# Fitting a nanobody to a DUF4242 domain

How can one binder suit both an oily patch and the acidic loop beside it? That is the problem posed by this site on a DUF4242 domain-containing protein from Pseudomonadota. A helix and a neighbouring strand offer nonpolar side chains, while nearby carboxylates and backbone groups need polar partners if they give up their water. The structures and outcomes here are all computed, and no binder has been made or measured.

Target sequence: MAIYRITRFTSSDMDKAMAKAEEAREEVSAVGAELIDLAADADGNGVVVAKYPDAATMEAATATAQKVFGQLVAEGLMDGDSISIWTGEVGVSM

Starting nanobody: EVQLVESGGGLVQAGGSLGLSCSASGLIFSNYGFGWYRQAPGKQREFVARIIPFDITKYADTVKGRFTISRDNAKNTVYLQMNSLKPEDTAVYYCSSSRGREIDYWGQGTLVTVSS

Numbering runs sequentially along each chain rather than by an antibody scheme. Initially, the binder's CDR2 loop covers the patch around target Phe69 and Ile85, CDR3 follows the target loop bearing Asp79 and Asp81, and CDR1 reaches target Thr87. Each step makes one or more swaps in the current lead, the best design so far.

## Step 1: R99D

Binder Arg99, in CDR3, only grazes target Ser84 and Ile85. Would skipping R99D mean missing a better binder?

Result: No, predicted binding declines, and the starting design stays. Asp99 just brushes Ser84. Binder Arg50 gains contact with target Asp81, but salt bridges to target Asp79 and Asp81 and a hydrogen bond to Thr87 disappear. Extra negative charge probably suits this acidic region poorly.

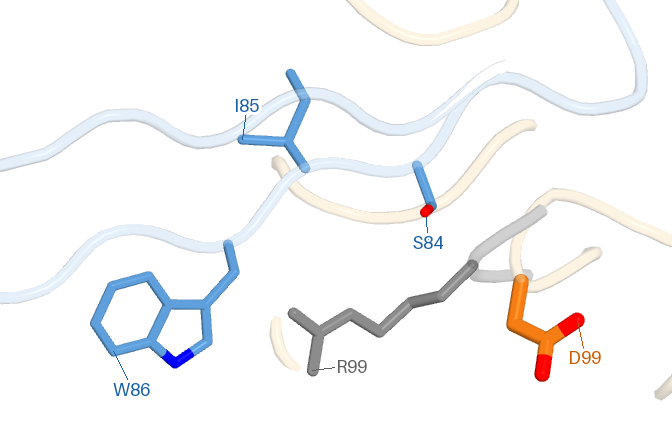
R99D beside target Ser84, Ile85 and Trp86, with the old side chain gray, the new one orange and target residues blue. Only one of the repeated predictions is pictured each time, with dashes for its possible hydrogen bonds; the description keeps to bonds found in a majority of the models.

## Step 2: R101Y/E102K

In CDR3, binder Arg101 forms a salt bridge with target Asp79 and lies against Asp81 and Ser82. Binder Glu102 has no lasting contact. Does R101Y/E102K help or hurt?

Result: It helps predicted binding and becomes the current lead. Tyr101 hydrogen-bonds to target Thr10 and Asp79, rests against Asp79, Asp81 and Ser82, and keeps the backbone bond to Asp81. Lys102 stays free but may improve the charge balance, so either swap could contribute.

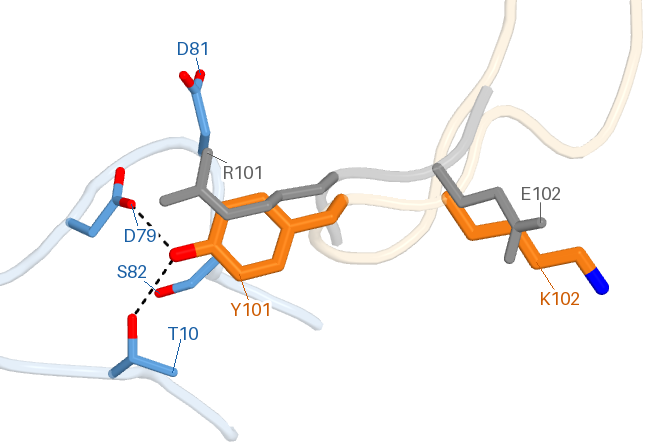
R101Y/E102K with target Thr10, Asp79, Asp81 and Ser82.

## Step 3: I28T

Binder Ile28, in CDR1, makes glancing contact with target Thr87. How would I28T change engagement with the target?

Result: Modelled engagement is about the same, and the current lead stands. Thr28 meets Thr87 just as lightly, suggesting that this peripheral position has little need of a nonpolar side chain.

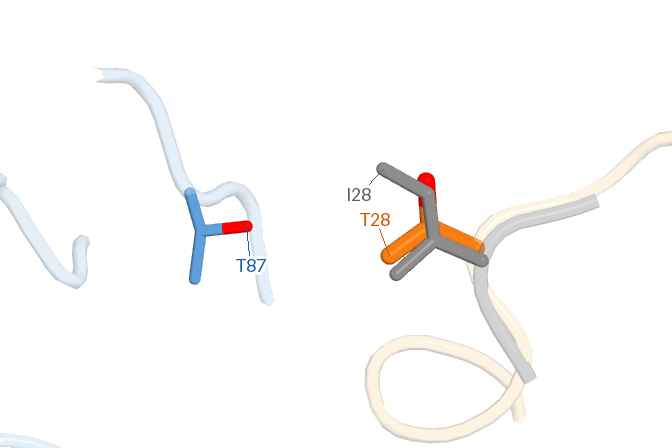
I28T beside target Thr87.

## Step 4: I52A

Binder Ile52, in CDR2, rests against target Gly80. Would one expect I52A to bind less well than the current lead?

Result: No, better binding is expected, and the swap is carried forward. Ala52 scarcely reaches Gly80, while binder Phe54 gains contact with target Thr62 and loses a backbone hydrogen bond to Gln66. Less bulk may let CDR2 settle more comfortably against the helix.

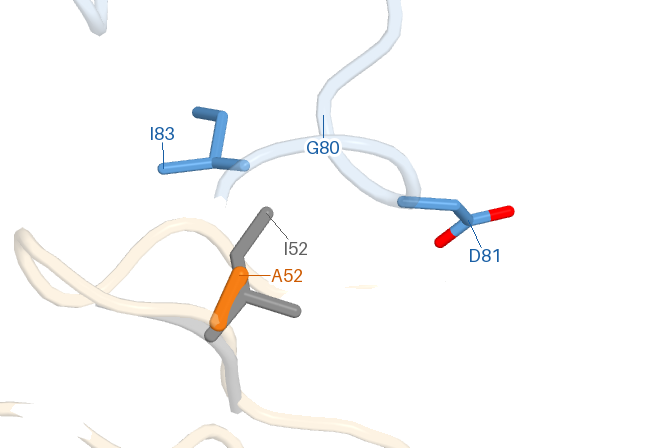
I52A with target Gly80, Asp81 and Ile83.

## Step 5: P53Y/Y101H

Binder Pro53, in CDR2, sits against target Ile83 and Ile85, while binder Tyr101 hydrogen-bonds to target Thr10 and Asp79. Would passing over P53Y/Y101H forfeit a better binder?

Result: No, predicted binding falls sharply, and both swaps are dropped. The variant cannot be placed reliably on the target. Tyrosine may disturb a turn shaped by proline, and histidine may fall short of Tyr101's partners, but neither effect is isolated.

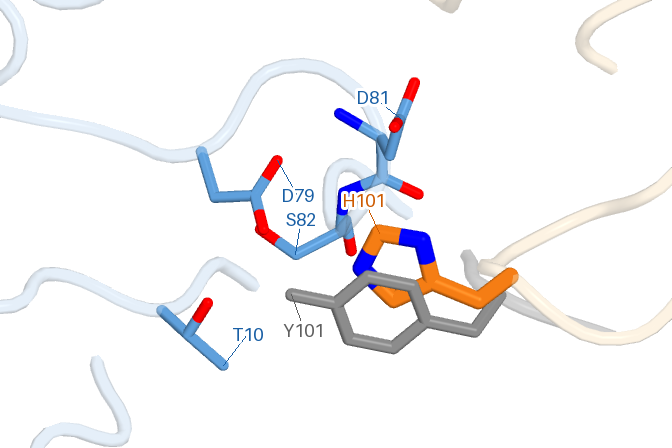
Y101H laid onto the earlier design's pose, with target Thr10, Asp79, Asp81 and Ser82.

## Step 6: D55V/I56K/Y101K

In CDR2, binder Asp55 grazes target Gln66, and binder Ile56 covers target Phe69, Gly70 and Val73. Binder Tyr101 links target Thr10 and Asp79. Does D55V/I56K/Y101K help or hurt?

Result: It hurts predicted binding badly and is set aside. Neither Val55 nor Lys56 holds a steady contact, and binder Pro53 and Phe54 lose some packing. Lys101 forms a salt bridge with target Asp79 but misses Thr10. Putting a charge on the helix's oily face is one plausible cost.

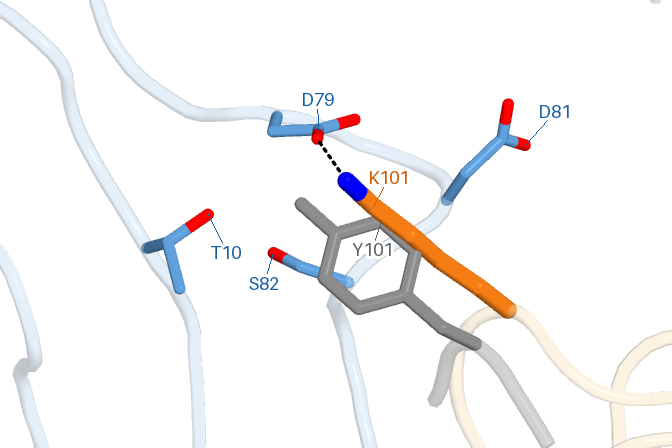
Y101K with target Thr10, Asp79, Asp81 and Ser82.

## Step 7: R50I/G100W

Binder Arg50, in CDR2, holds target Asp81 by a salt bridge and a hydrogen bond. Binder Gly100, in CDR3, bonds backbone to backbone with target Ile83. How would R50I/G100W alter engagement?

Result: Computed engagement weakens greatly, so the current lead stays. No dependable bound arrangement emerges. Isoleucine cannot pair with a carboxylate, and tryptophan may not fit where glycine lies so near the target.

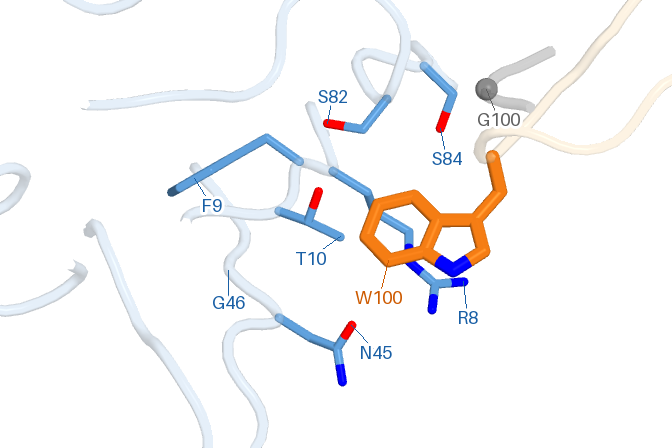
G100W with target residues including Arg8, Thr10, Ser82 and Ser84.

## Step 8: F54G/Y101F

Binder Phe54 nestles among target Arg5, Thr62, Ala65, Gln66, Phe69 and Ile85. Binder Tyr101 hydrogen-bonds to target Thr10 and Asp79. Should one anticipate weaker binding from F54G/Y101F?

Result: Yes, far weaker binding is predicted, and neither swap is kept. The variant's position on the target is uncertain. Glycine removes the ring spanning helix and strand, and phenylalanine lacks tyrosine's hydroxyl, so both losses could matter.

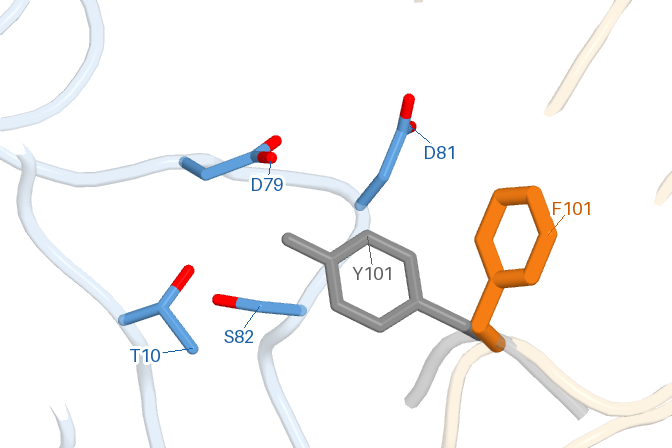
Y101F laid onto the earlier design's pose, near target Thr10, Asp79, Asp81 and Ser82.

## Step 9: I28T/K58R/R99Y

Binder Ile28 and Arg99 skim target Thr87 and Ser84 respectively, while binder Lys58, in CDR2, forms a salt bridge with target Asp81. Would leaving out I28T/K58R/R99Y mean missing a better binder?

Result: Yes, it is predicted to bind better and becomes the current lead. Tyr99 lies along target Ser84 and Ile85 and hydrogen-bonds to the Ile85 backbone, although binder Gly100 loses its bond to target Ile83. Arg58 keeps the salt bridge, and Thr28 remains peripheral. The new strand contacts are a likely explanation, but R99Y is not tried alone.

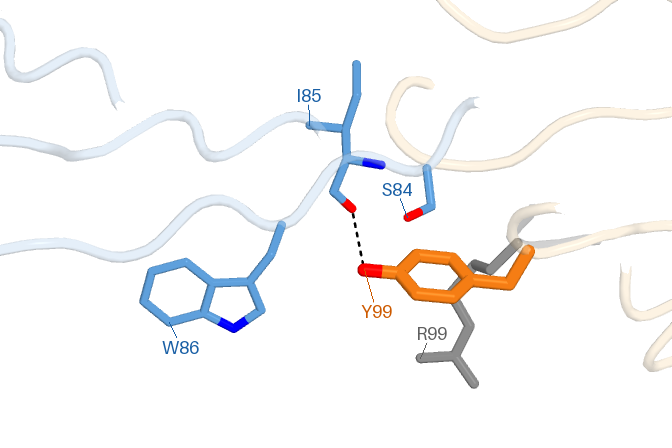
R99Y with target Ser84, Ile85 and Trp86.

## Step 10: Y99F/G100I/Y101S

Binder Tyr99 holds target Ser84 and Ile85, binder Gly100 skims target Asp81 through Ser84, and binder Tyr101 reaches target Thr10 and Asp79. Does Y99F/G100I/Y101S help or hurt?

Result: It hurts greatly in the prediction and is discarded. Phe99 loses target Ile85, and Ile100 makes only faint contacts. Ser101 bonds to the backbone of target Asp81 and Ser82 but misses Thr10 and Asp79. CDR3 seems to lose its grip on both sides of position 100.

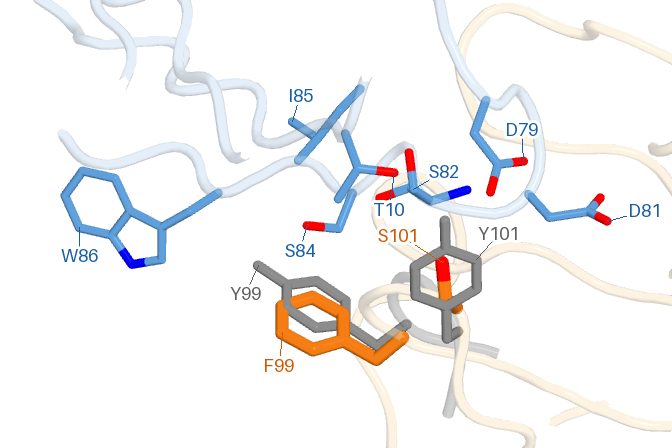
Y101S and Y99F with target residues including Thr10, Asp79, Ser82 and Ile85.

## Step 11: S30N/P53N/I56H

Binder Ser30, in CDR1, brushes target Ile85. Binder Pro53 covers target Ile83 and Ile85, and binder Ile56 meets target Phe69, Gly70 and Val73. What would S30N/P53N/I56H do to engagement?

Result: Predicted engagement becomes much weaker, leaving the current lead in place. With no trustworthy pose, the new contacts are unknown. More polar side chains at 53 and 56 probably match the nonpolar patch poorly.

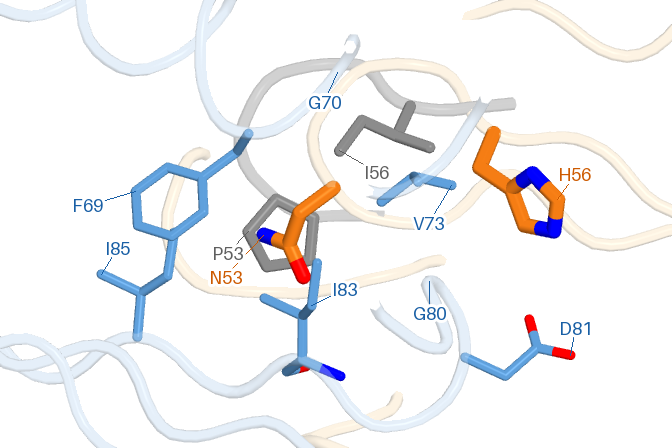
I56H and P53N with target residues including Phe69, Val73, Ile83 and Ile85.

## Step 12: F54L

Binder Phe54 spans the target helix from Thr62 to Phe69 and the strand residues Arg5 and Ile85. Would one expect F54L to bind less well?

Result: Yes, weaker binding is expected, so phenylalanine stays. Leu54 retains target Ala65, Gln66, Phe69 and Ile85 but loses Arg5 and Thr62. Binder Tyr101 also loses its backbone bond to target Asp81. Leucine is suitably oily, but apparently too small to replace the ring.

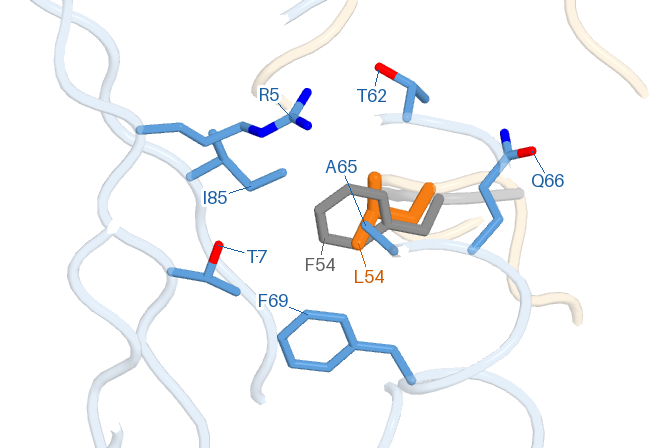
F54L with target residues including Arg5, Thr62, Phe69 and Ile85.

## Step 13: G100T/Y101F

Binder Gly100 lightly follows target Asp81 through Ser84, and binder Tyr101 hydrogen-bonds to target Thr10, Asp79 and Asp81. Would omitting G100T/Y101F sacrifice a better binder?

Result: No, computed binding drops steeply, and the pair is left behind. Thr100 only grazes target Ser84. Phe101 touches target Thr10 and Ser82 without any of those hydrogen bonds, and binder Ile56 and Tyr99 lose some packing. The missing hydroxyl, added bulk at 100, or both may be responsible.

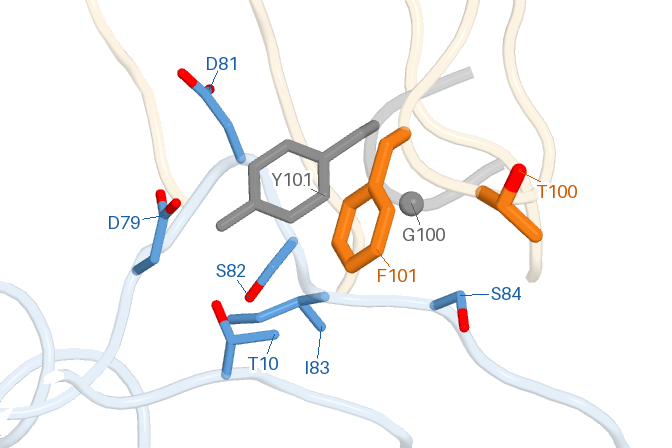
Y101F and G100T with target Thr10, Asp79 and Asp81 through Ser84.

## Step 14: N31F/F54I

Binder Asn31, in CDR1, leans on target Ile85 and hydrogen-bonds to Thr87. Binder Phe54 sits between the target's helix and strands. Does N31F/F54I help or hurt?

Result: It severely hurts predicted binding and is not adopted. No reliable placement is found. Phenylalanine cannot supply asparagine's side-chain hydrogen bonding, and branched isoleucine may fill the ring's space poorly.

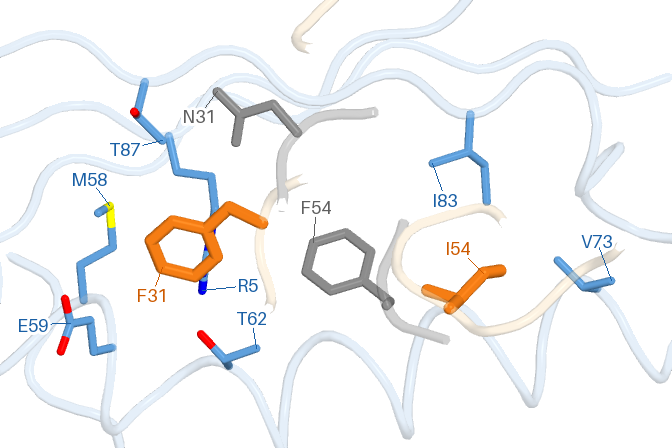
F54I and N31F with target residues including Arg5, Thr62, Ile83 and Thr87.

## Step 15: G100R

Binder Gly100 makes only light contact along target Asp81 through Ser84. How would G100R change engagement?

Result: It greatly weakens modelled engagement, so glycine stays. Arg100 presses against target Ser84 and Arg8, bringing positive charges together, and binder Tyr101 loses its backbone bond to target Asp81. Repulsion and crowding probably combine, which suggests that a lightly touching residue can still have little room to grow.

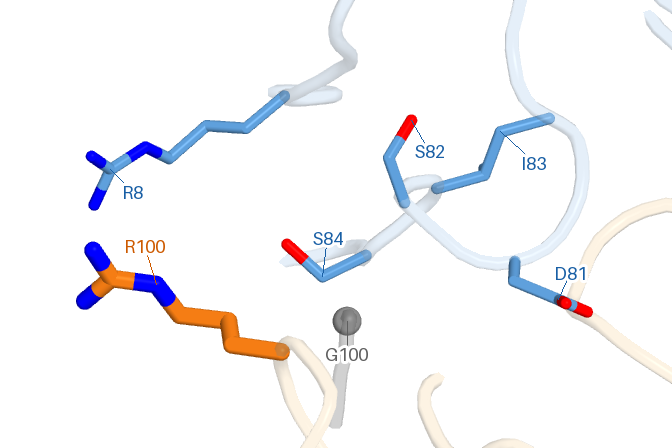
G100R with target Arg8 and Asp81 through Ser84.

## Step 16: R50V/G100A

Binder Arg50 forms a salt bridge with target Asp81, while binder Gly100 skirts the same loop. Is weaker binding to be anticipated from R50V/G100A?

Result: Yes, much weaker binding is predicted, and the current lead holds. Val50 hardly reaches Asp81, Ala100 brushes target Ser84, and binder Tyr101 again loses its backbone bond. The lost charge pair is a likely cost, and even a methyl group at 100 may displace CDR3.

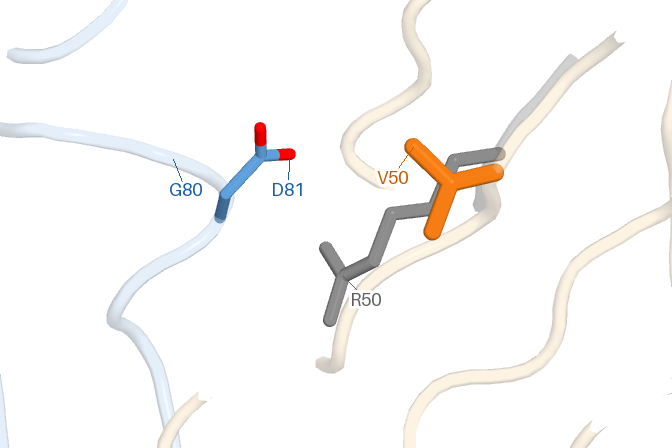
R50V beside target Gly80 and Asp81.

## Step 17: D55G/Y99S

Binder Asp55 now hydrogen-bonds to target Gln66, and binder Tyr99 lies along target Ser84 and Ile85. Would dropping D55G/Y99S mean overlooking a better binder?

Result: No, predicted binding declines, and neither swap is retained. Gly55 and Ser99 merely graze Gln66 and Ser84 respectively. Binder Gly100 regains its backbone bond to target Ile83, apparently too little to offset the lost packing and hydrogen bonds.

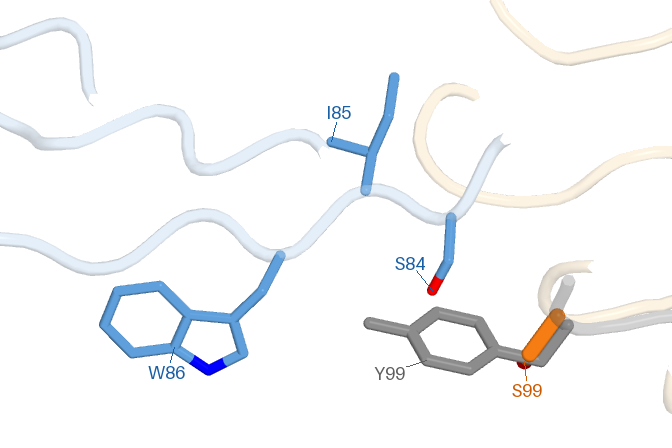
Y99S with target Ser84, Ile85 and Trp86.

## Step 18: R50Y/Y99F/Y101T

Binder Arg50 pairs with target Asp81, binder Tyr99 bonds to the backbone of target Ile85, and binder Tyr101 links target Thr10 and Asp79. Does R50Y/Y99F/Y101T help or hurt?

Result: It hurts computed binding by a wide margin, and the current lead is unchanged. Tyr50 and Phe99 preserve packing but lose the salt bridge and hydrogen bond respectively. Thr101 keeps target Asp81 and Ser82 but misses Thr10 and Asp79. Packing alone seems unable to replace these polar links.

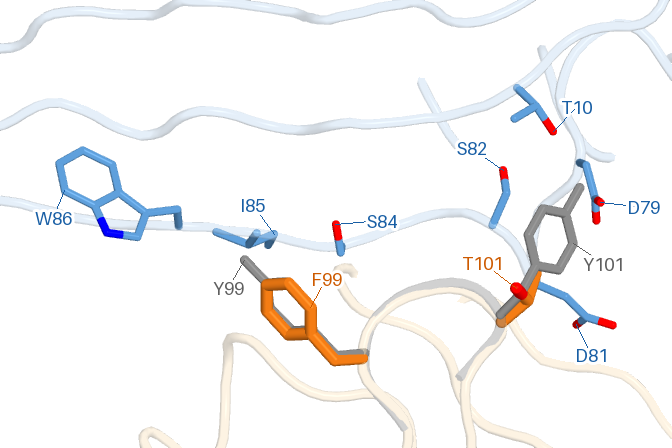
Y101T and Y99F with target residues including Thr10, Asp79, Asp81 and Ile85.

## What does this target want from a binder?

The best design overall comes from step 9 and carries I28T/I52A/K58R/R99Y/R101Y/E102K. It is predicted to bind far better than the starting nanobody, and its interface is modelled with confidence.

Final sequence: EVQLVESGGGLVQAGGSLGLSCSASGLTFSNYGFGWYRQAPGKQREFVARIAPFDITRYADTVKGRFTISRDNAKNTVYLQMNSLKPEDTAVYYCSSSYGYKIDYWGQGTLVTVSS

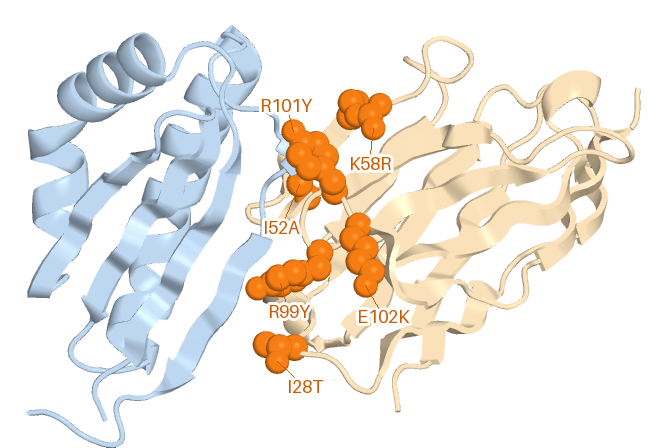
The whole final complex, with the target pale blue, the binder pale orange and side chains that differ from the start as orange spheres.

On the nonpolar patch, the predictions favor an aromatic ring at binder position 54, flanked by Pro53 and Ile56, with a small alanine at 52. At the edges, binder Asn31 and Asp55 supply hydrogen bonds to target Thr87 and Gln66.

Along the acidic loop and adjoining strand, they favor positive side chains at binder 50 and 58, facing target Asp81, and a Tyr99, Gly100, Tyr101 stretch in CDR3. These tyrosines combine packing with hydrogen bonds, the first to target Ile85 and the second to Thr10 and Asp79.

The predictions argue against shrinking binder Phe54, placing an acid at 99 or adding a side chain at 100, where only arginine is tried alone. They also disfavor polar replacements at 53 and 56 and the loss of Arg50 or either CDR3 tyrosine at the interface, though those lessons rest on combined swaps and are less certain.